The target is a GGDEF domain-containing protein, with this sequence: MPIREELEEEDRRVRQLRIAVHLALSVIGQTNMSLPQAQEMVAATRSMALRLFPGKELAFDLIYLPRFRRLLAERFDDSRPILSG

The starting binder is a nanobody, numbered sequentially along its chain: QVQLQESGGGLVQAGGSLRLSCTTSGRIDITNAVSWFRQAPGEEREFVGAIFRLVGSTYYADSVKGRFTISRDNAKNTFYLQMNSLKTEDTAVYYCAAKKGDGSISTPEAYDYWGQGTQVTVSS

This is the structural model for those sequences.
């Protein structure tokens, strides 16, 4: 039954994308890397997302880019010192 | 926190070209996207196009796709709208705007910071 198989395949791709985005966020947030290296990881994650979902560039940019932007600002913003809790 | 200032508007003949500039200052790093909107007299603001700051991806309204191009110059803190093959229907005040949130790129209410606008007039 091709319609059911298509829905199951789409669910797999959504799960793959969520895992990849979570992994990229974790790596940027928890490892030492330069800002250019972090930007390259965002671009690579986006490229993978667009291979999984061709034509969904705007959806990725609206949903996930704000998360990456916030993380990069926190990690690479010299004007925001980290407060020990 | 973010200031935007448009420039480069003017009078141009149909079929001509014009480049608008949006010079930014302040905390542009807190924004996700910079967009151009336009407003003809008696009409609502209409989305023209957007650029996402983190990766430089661009999106355009169907009415301008293929004719208008958004670009940026990070060294000058400036975004550009290159308008080619201009039509009389493109006559409007053009605004640049920036949004912090993850709302729609085409809805003016999603944008937190606005410039004052620059007039573009396309004569036949």
């Amino acid at each position: 039954m091709p319609i059911r198989e298509e829905l199951e395949e789409e669910d797999r791709r959504v799960r793959q994308l969520r895992i990849a985005v979570h992994l990229a966020l974790s790596v940027i947030g928890q490892t030492n890397m330069s800002l250019p290296q972090a930007q390259e990881m965002v671009a690579a994650t986006r490229s993978m997302a667009l291979r999984l979902f061709p034509g969904k560039e705007l959806a990725f940019d609206l949903i996930y880019l704000p998360r990456f932007r916030r993380l990069l600002a926190e990690r690479f913003d010299d004007s925001r010192p980290i407060l020990s809790g | 926190q973010v200031q935007l200032q448009e420039s480069g508007g003017g009078l141009v003949q149909a079929g001509g070209s014009l480049r608008l500039s949006c010079t930014t200052s302040g905390r542009i790093d807190i924004t996700n996207a910079v967009s151009w909107f336009r407003q003809a007299p008696g009409e609502e603001r209409e989305f023209v196009g957007a650029i996402f700051r983190l990766v430089g991806s661009t999106y355009y309204a169907d009415s301008v796709k293929g004719r208008f191009t958004i670009s940026r110059d990070n060294a000058k803190n400036t975004f550009y709208l290159q308008m080619n093959s201009l039509k009389t229907e493109d006559t409007a005040v053009y605004y640049c705007a920036a949004k912090k949130g993850d709302g729609s790129i085409s809805t003016p209410e999603a944008y937190d910071y606005w410039g004052q606008g620059t007039q573009v007039t396309v004569s036949s």

All structures and binding changes described here are predictions from a computational model, not experimental observations.

The first round tests T31I in the binder's CDR1, where threonine only grazes target R69. The variant is far inferior to the starting design by the score, and it cannot be placed on the target with confidence. So faint a contact does not explain the loss, though the threonine hydroxyl may help shape the loop. The starting design remains the parent sequence, the best so far and the basis for the next substitution.

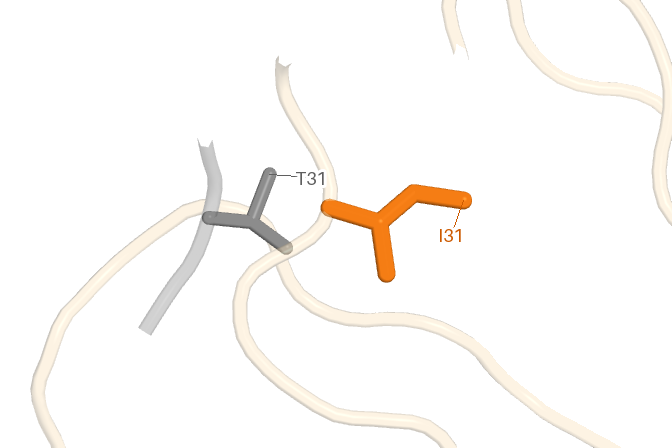
T31I is shown with the old side chain in gray and the new one in orange; target residues, blue in the close-ups, are too distant to be drawn here. Only one of the repeated predictions is pictured each time, with dashes for its possible hydrogen bonds; the text follows the consensus of the predictions, so the two can differ.

Next comes K100T in CDR3, replacing a lysine that also lies at the fringe of target R69. By the score, this variant is superior. T100 makes little more contact than lysine did, but nearby binder D102 gains a salt bridge with target R70. Removing a positive charge probably lets the loop settle more comfortably beside these arginines. K100T is carried forward.

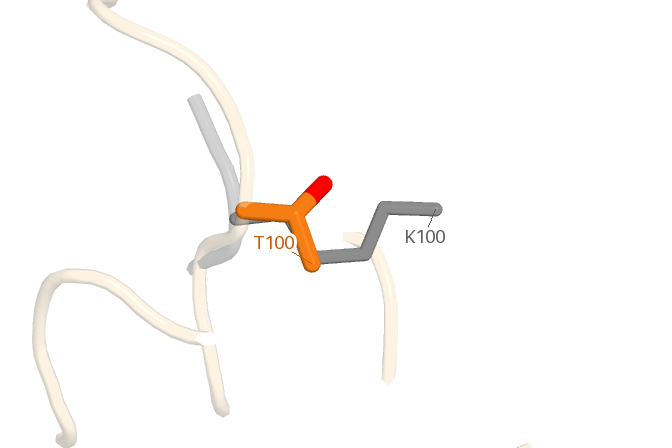
K100T is shown with no target residue near enough to draw.

In CDR1, D29L replaces an aspartate that sits close to another negative charge, target D77. The result is superior to the parent sequence by the score. L29 rests against target A73, F76 and D77, so the substitution likely does two jobs, relieving charge repulsion and covering a partly nonpolar patch. D29L joins K100T in the parent sequence.

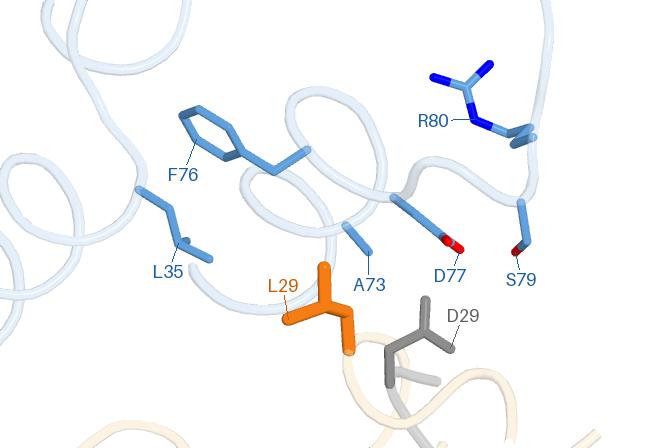
D29L is shown with target L35, A73, F76, D77, S79 and R80.

Y59V alters a CDR2 tyrosine that lies against target E57, L58 and D61, with hydrogen bonds to D61 and to the backbone of E57 and L58. The score rates it far inferior, and no reliable binding geometry emerges. Valine has neither the reach nor the hydroxyl of tyrosine, so it presumably cannot maintain this network. Y59 stays.

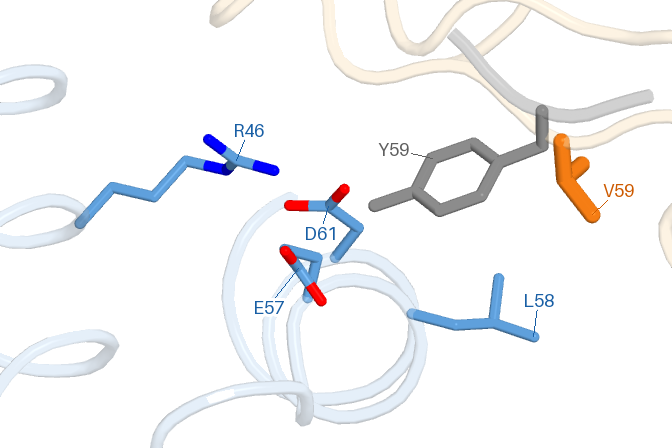
Y59V is shown beside target R46, E57, L58 and D61.

The following round tries S57Y, at a CDR2 serine that hydrogen-bonds to target D61. This variant is far inferior by the score, and its position on the target is uncertain. Tyrosine also carries a hydroxyl, but at the end of a large ring, which probably overshoots the partner that serine reaches and crowds the site. The serine is kept.

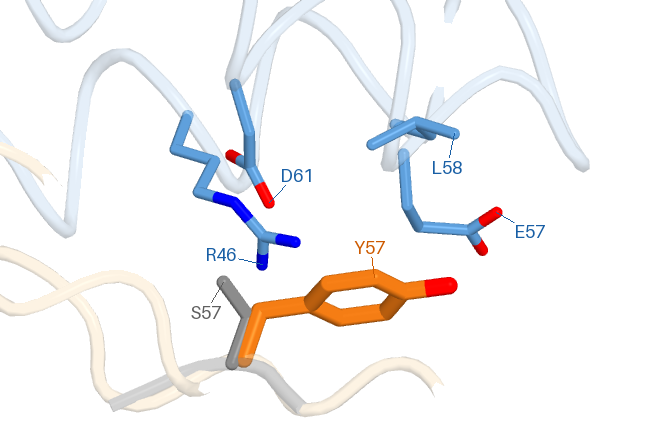
S57Y is laid onto the parent's pose, with target R46, E57, L58 and D61.

F52K changes the CDR2 phenylalanine that nestles among target L58, D61, L62 and L65. By the score it is far inferior, with no dependable model of the complex. Although lysine could in principle pair with D61, the rest of this surface is made of leucines. Trading a nonpolar ring for a charge in such surroundings is likely costly, and F52 remains.

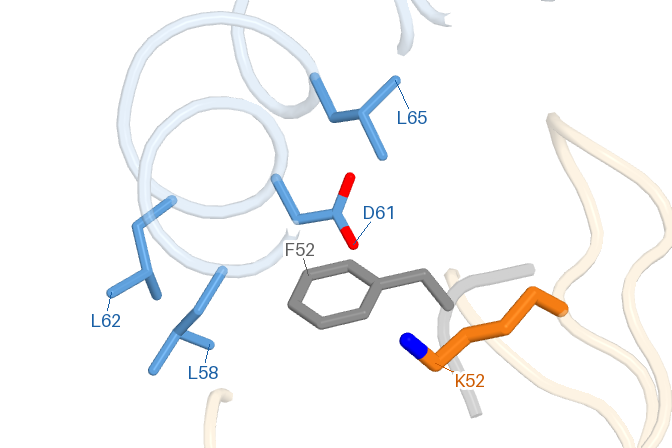
F52K is shown among target L58, D61, L62 and L65.

At the same position, F52H puts histidine in place of the ring that covers those target leucines and D61. It proves far inferior to the parent sequence by the score and is set aside. The model again cannot settle on a binding arrangement. Histidine is aromatic but smaller and more polar, which suggests that the patch needs a hydrophobic surface as well as a flat shape.

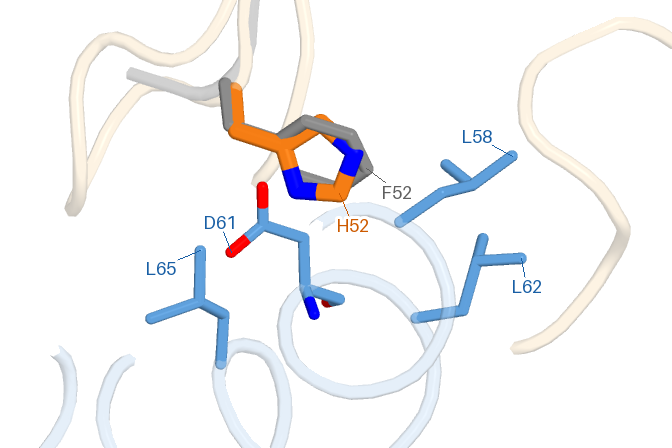
F52H is overlaid on the parent's pose, with target L58, D61, L62 and L65.

One residue along in CDR2, R53I replaces an arginine that just brushes target R69. The variant is about level with the parent sequence by the score. I53 has no consistent target contact, and the backbone hydrogen bond between binder I30 and target R69 disappears. Any relief from separating like charges may be offset by that loss, or the position may simply matter little. R53I is not adopted.

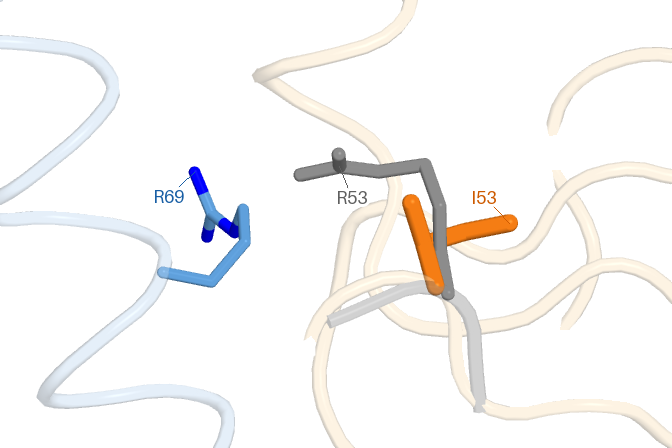
R53I is shown with target R69.

V55T modifies a CDR2 valine that presses against target R46 and L65. The outcome is far inferior by the score, and the complex is no longer predicted with confidence. Threonine has almost the shape of valine, with a hydroxyl in place of a methyl group, so polarity is the likely problem: the hydroxyl may give up water without finding a new partner. V55 is retained.

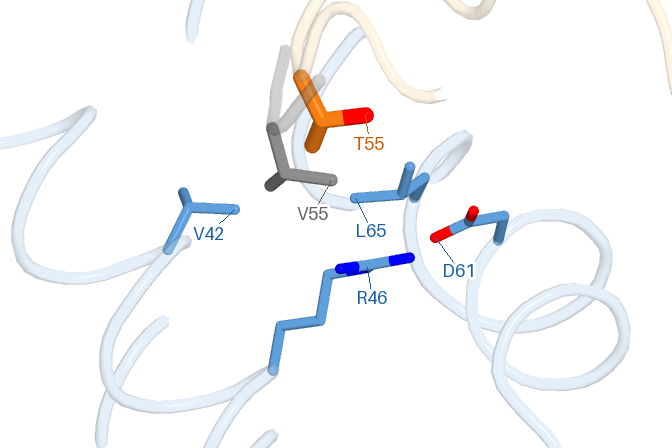
V55T is shown near target V42, R46, D61 and L65.

V55W then places tryptophan at that contact with target R46 and L65. The score ranks this variant far inferior, and it has no trustworthy placement. Tryptophan is largely nonpolar but probably much too big for the space. Together with V55T, this suggests that the site is selective for both size and polarity, and the parent sequence keeps its valine.

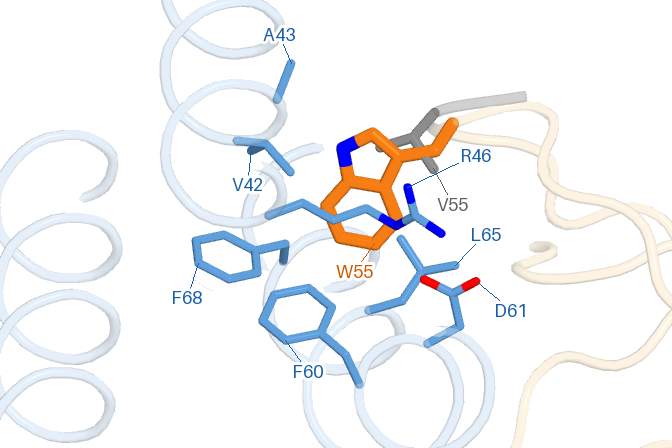
V55W is shown with target V42, A43, R46, F60, D61, L65 and F68.

Y59F removes only the hydroxyl from the CDR2 tyrosine that hydrogen-bonds to target E57, L58 and D61. By the score, the variant is far inferior. The ring still lies against the same residues, but the hydrogen bonds are gone, and binder L29 loses its contact with target F76. Because the ring's packing survives, the comparison points to the hydroxyl as a key anchor. The tyrosine is kept.

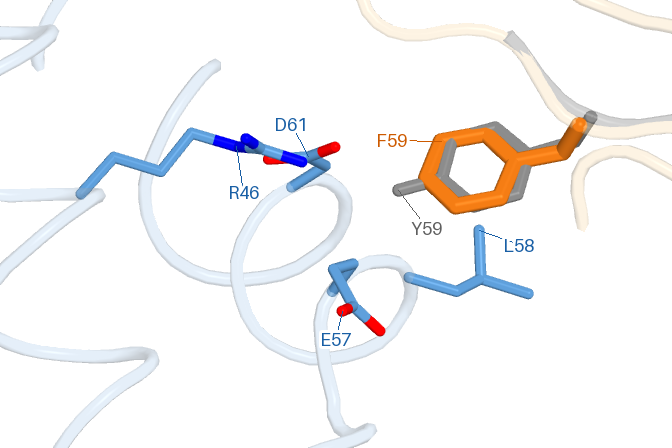
Y59F is shown beside target R46, E57, L58 and D61.

In CDR3, D102E lengthens the acidic side chain that forms a salt bridge with target R70. Variant and parent sequence are comparable by the score. E102 preserves the bridge and adds contact with target P66, while the backbone hydrogen bond between binder I30 and target R69 is lost. Either acid seems able to supply the charge here, and D102 stays in place.

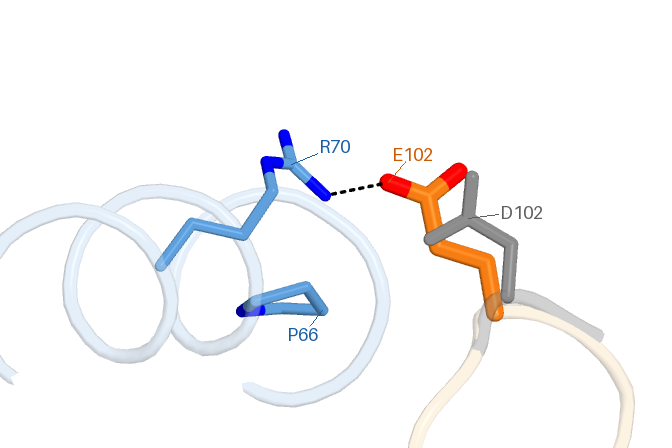
D102E is shown with target P66 and R70.

S57R exchanges the CDR2 serine bonded to target D61 for arginine. This substitution is far inferior by the score and leaves the binding mode unresolved. A salt bridge with D61 might look possible, but arginine is long and would also bring its charge near target R46. As with tyrosine, excess bulk is a plausible cause, and S57 remains.

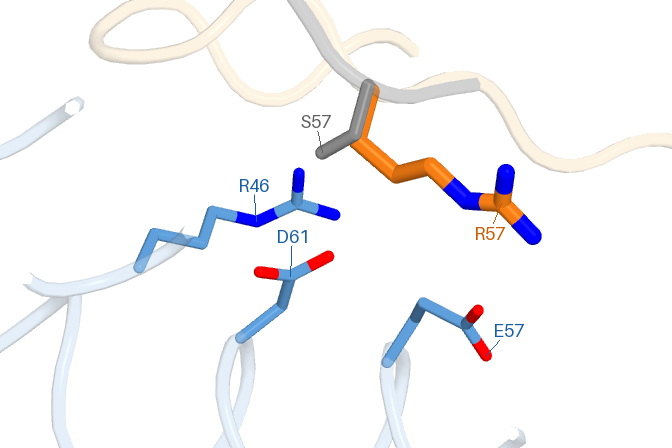
S57R is shown near target R46, E57 and D61.

Back in CDR1, I30S changes an isoleucine linked to target R69 by a backbone hydrogen bond. The score places the variant inferior to the parent sequence, so it is dropped. S30 only skims R69, and binder L29 no longer rests on target A73. The isoleucine side chain may hold the loop in a shape that serves both contacts.

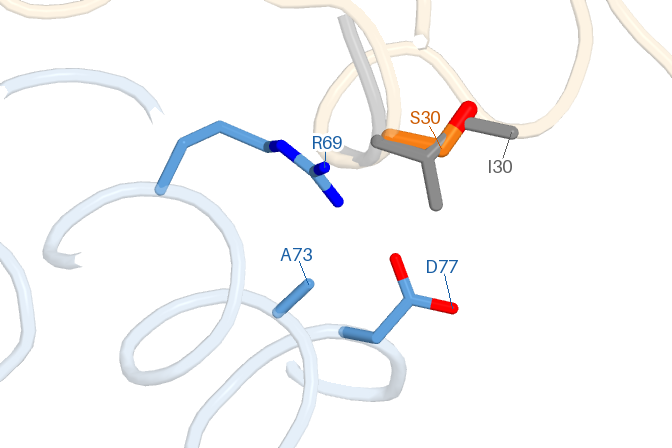
I30S is shown with target R69, A73 and D77.

I30P puts proline at the same backbone link to target R69. It comes out far inferior by the score. P30 hardly meets R69, and although binder Y59 gains a hydrogen bond to target R46, losses spread elsewhere. Binder R27 loses its salt bridge with target D77, binder L29 its contact with target F76, and binder T100 its backbone hydrogen bond to R69. Proline restricts the backbone and lacks an amide hydrogen, so it probably distorts CDR1. I30 is retained.

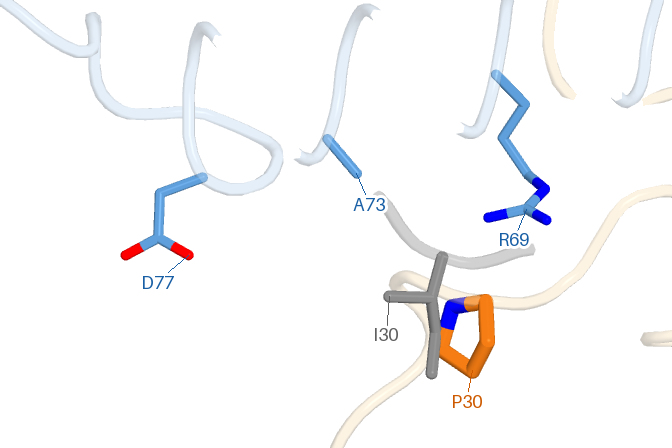
I30P is shown with target R69, A73 and D77.

N32D converts a CDR1 asparagine that touches target P66 and hydrogen-bonds to target R69. By the score, it is superior to the parent sequence. D32 keeps the P66 contact, lies against R69 and forms a salt bridge with it. Aspartate is nearly the same size as asparagine, so it likely adds charge attraction without disturbing the fit. N32D is carried forward with D29L and K100T.

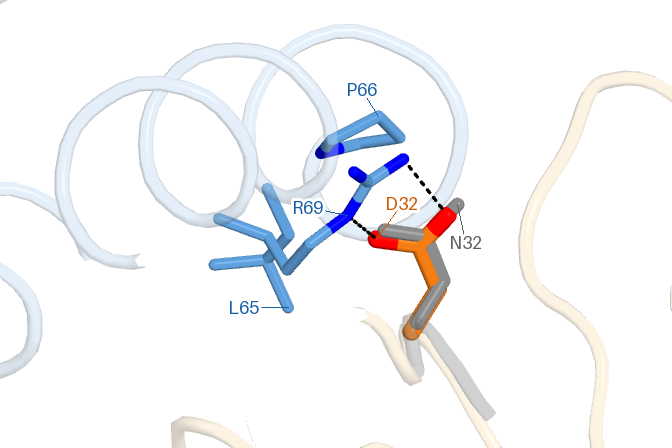
N32D is shown beside target L65, P66 and R69.

V55E introduces glutamate where the CDR2 valine meets target R46 and L65. The variant is far inferior by the score, and no convincing complex is predicted. Despite the charge on R46, the valine appears to occupy a snug nonpolar spot, where a longer, charged side chain would be hard to bury. The substitution is discarded.

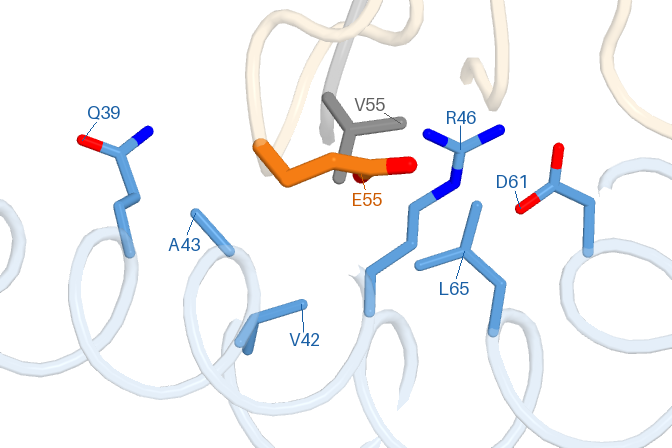
V55E is shown with target Q39, V42, A43, R46, D61 and L65.

L54N replaces the CDR2 leucine tucked against target F68, R69 and L72. The score marks it far inferior. N54 retains only a glancing contact with R69, and binder F52 loses its hold on target L62. A polar amide is probably a poor match for this hydrophobic surface, and the effect seems to extend to neighboring packing. L54 stays.

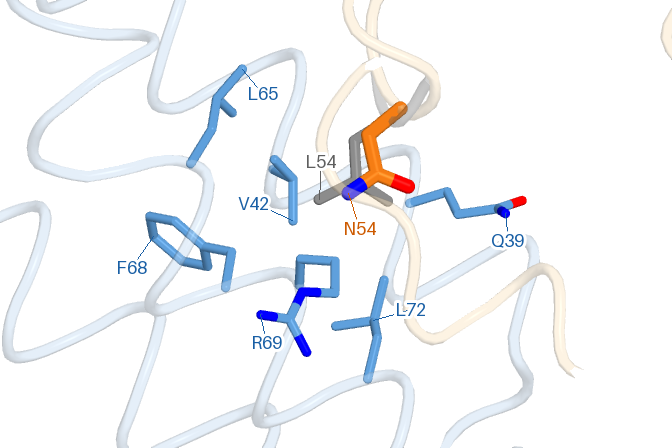
L54N is shown among target Q39, V42, L65, F68, R69 and L72.

F52Y adds a hydroxyl to the CDR2 ring that contacts target L58, D61, L62 and L65. The result is inferior by the score, a smaller setback than lysine or histidine caused here. Y52 still meets D61 and L65 but gives up L58 and L62. The ring may shift to keep its polar tip away from the leucines, and phenylalanine is kept.

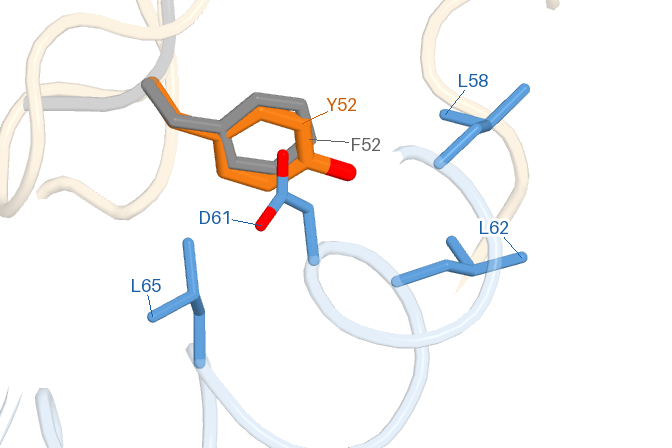
F52Y is shown with target L58, D61, L62 and L65.

The best design overall carries D29L, N32D and K100T. It is far superior to the starting design by the score, and its interface is predicted with confidence.

Its sequence is: QVQLQESGGGLVQAGGSLRLSCTTSGRILITDAVSWFRQAPGEEREFVGAIFRLVGSTYYADSVKGRFTISRDNAKNTFYLQMNSLKTEDTAVYYCAAKTGDGSISTPEAYDYWGQGTQVTVSS

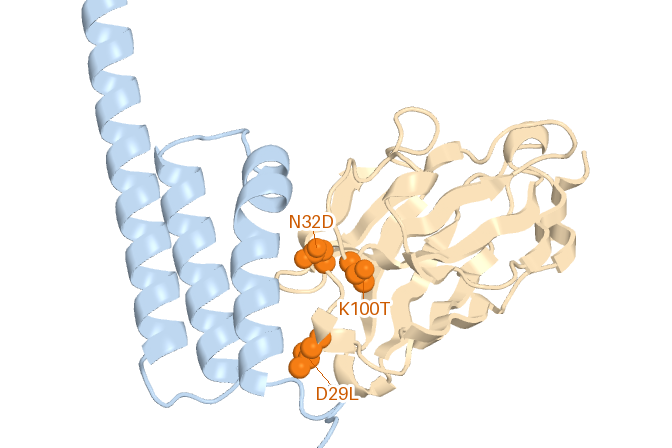
The final complex is shown with the target in pale blue, the binder in pale orange and the side chains that differ from the start as orange spheres.

Against this target, the predictions favor a binder with a closely fitted CDR2. That means phenylalanine at binder position 52 for target L58, L62 and L65, leucine at 54 for target F68 and L72, and a small nonpolar valine at 55. Beside them, a small hydrogen-bonding serine at 57 and a tyrosine at 59, complete with its hydroxyl, engage target D61 and the nearby backbone.

Around that core, the predictions favor matching the target's charges. Acidic binder residues suit position 32, facing target R69, and position 102, where aspartate and glutamate fare alike near target R70. Neutral threonine is preferred to lysine at 100, and leucine to aspartate at 29, beside target A73, F76 and D77. Binder I30 and T31 are best preserved, possibly for loop shape. The changes to avoid are added polarity at 52, 54 or 55, bulky side chains at 55 or 57, loss of the hydroxyl at 59, proline at 30, and a like charge facing target D77.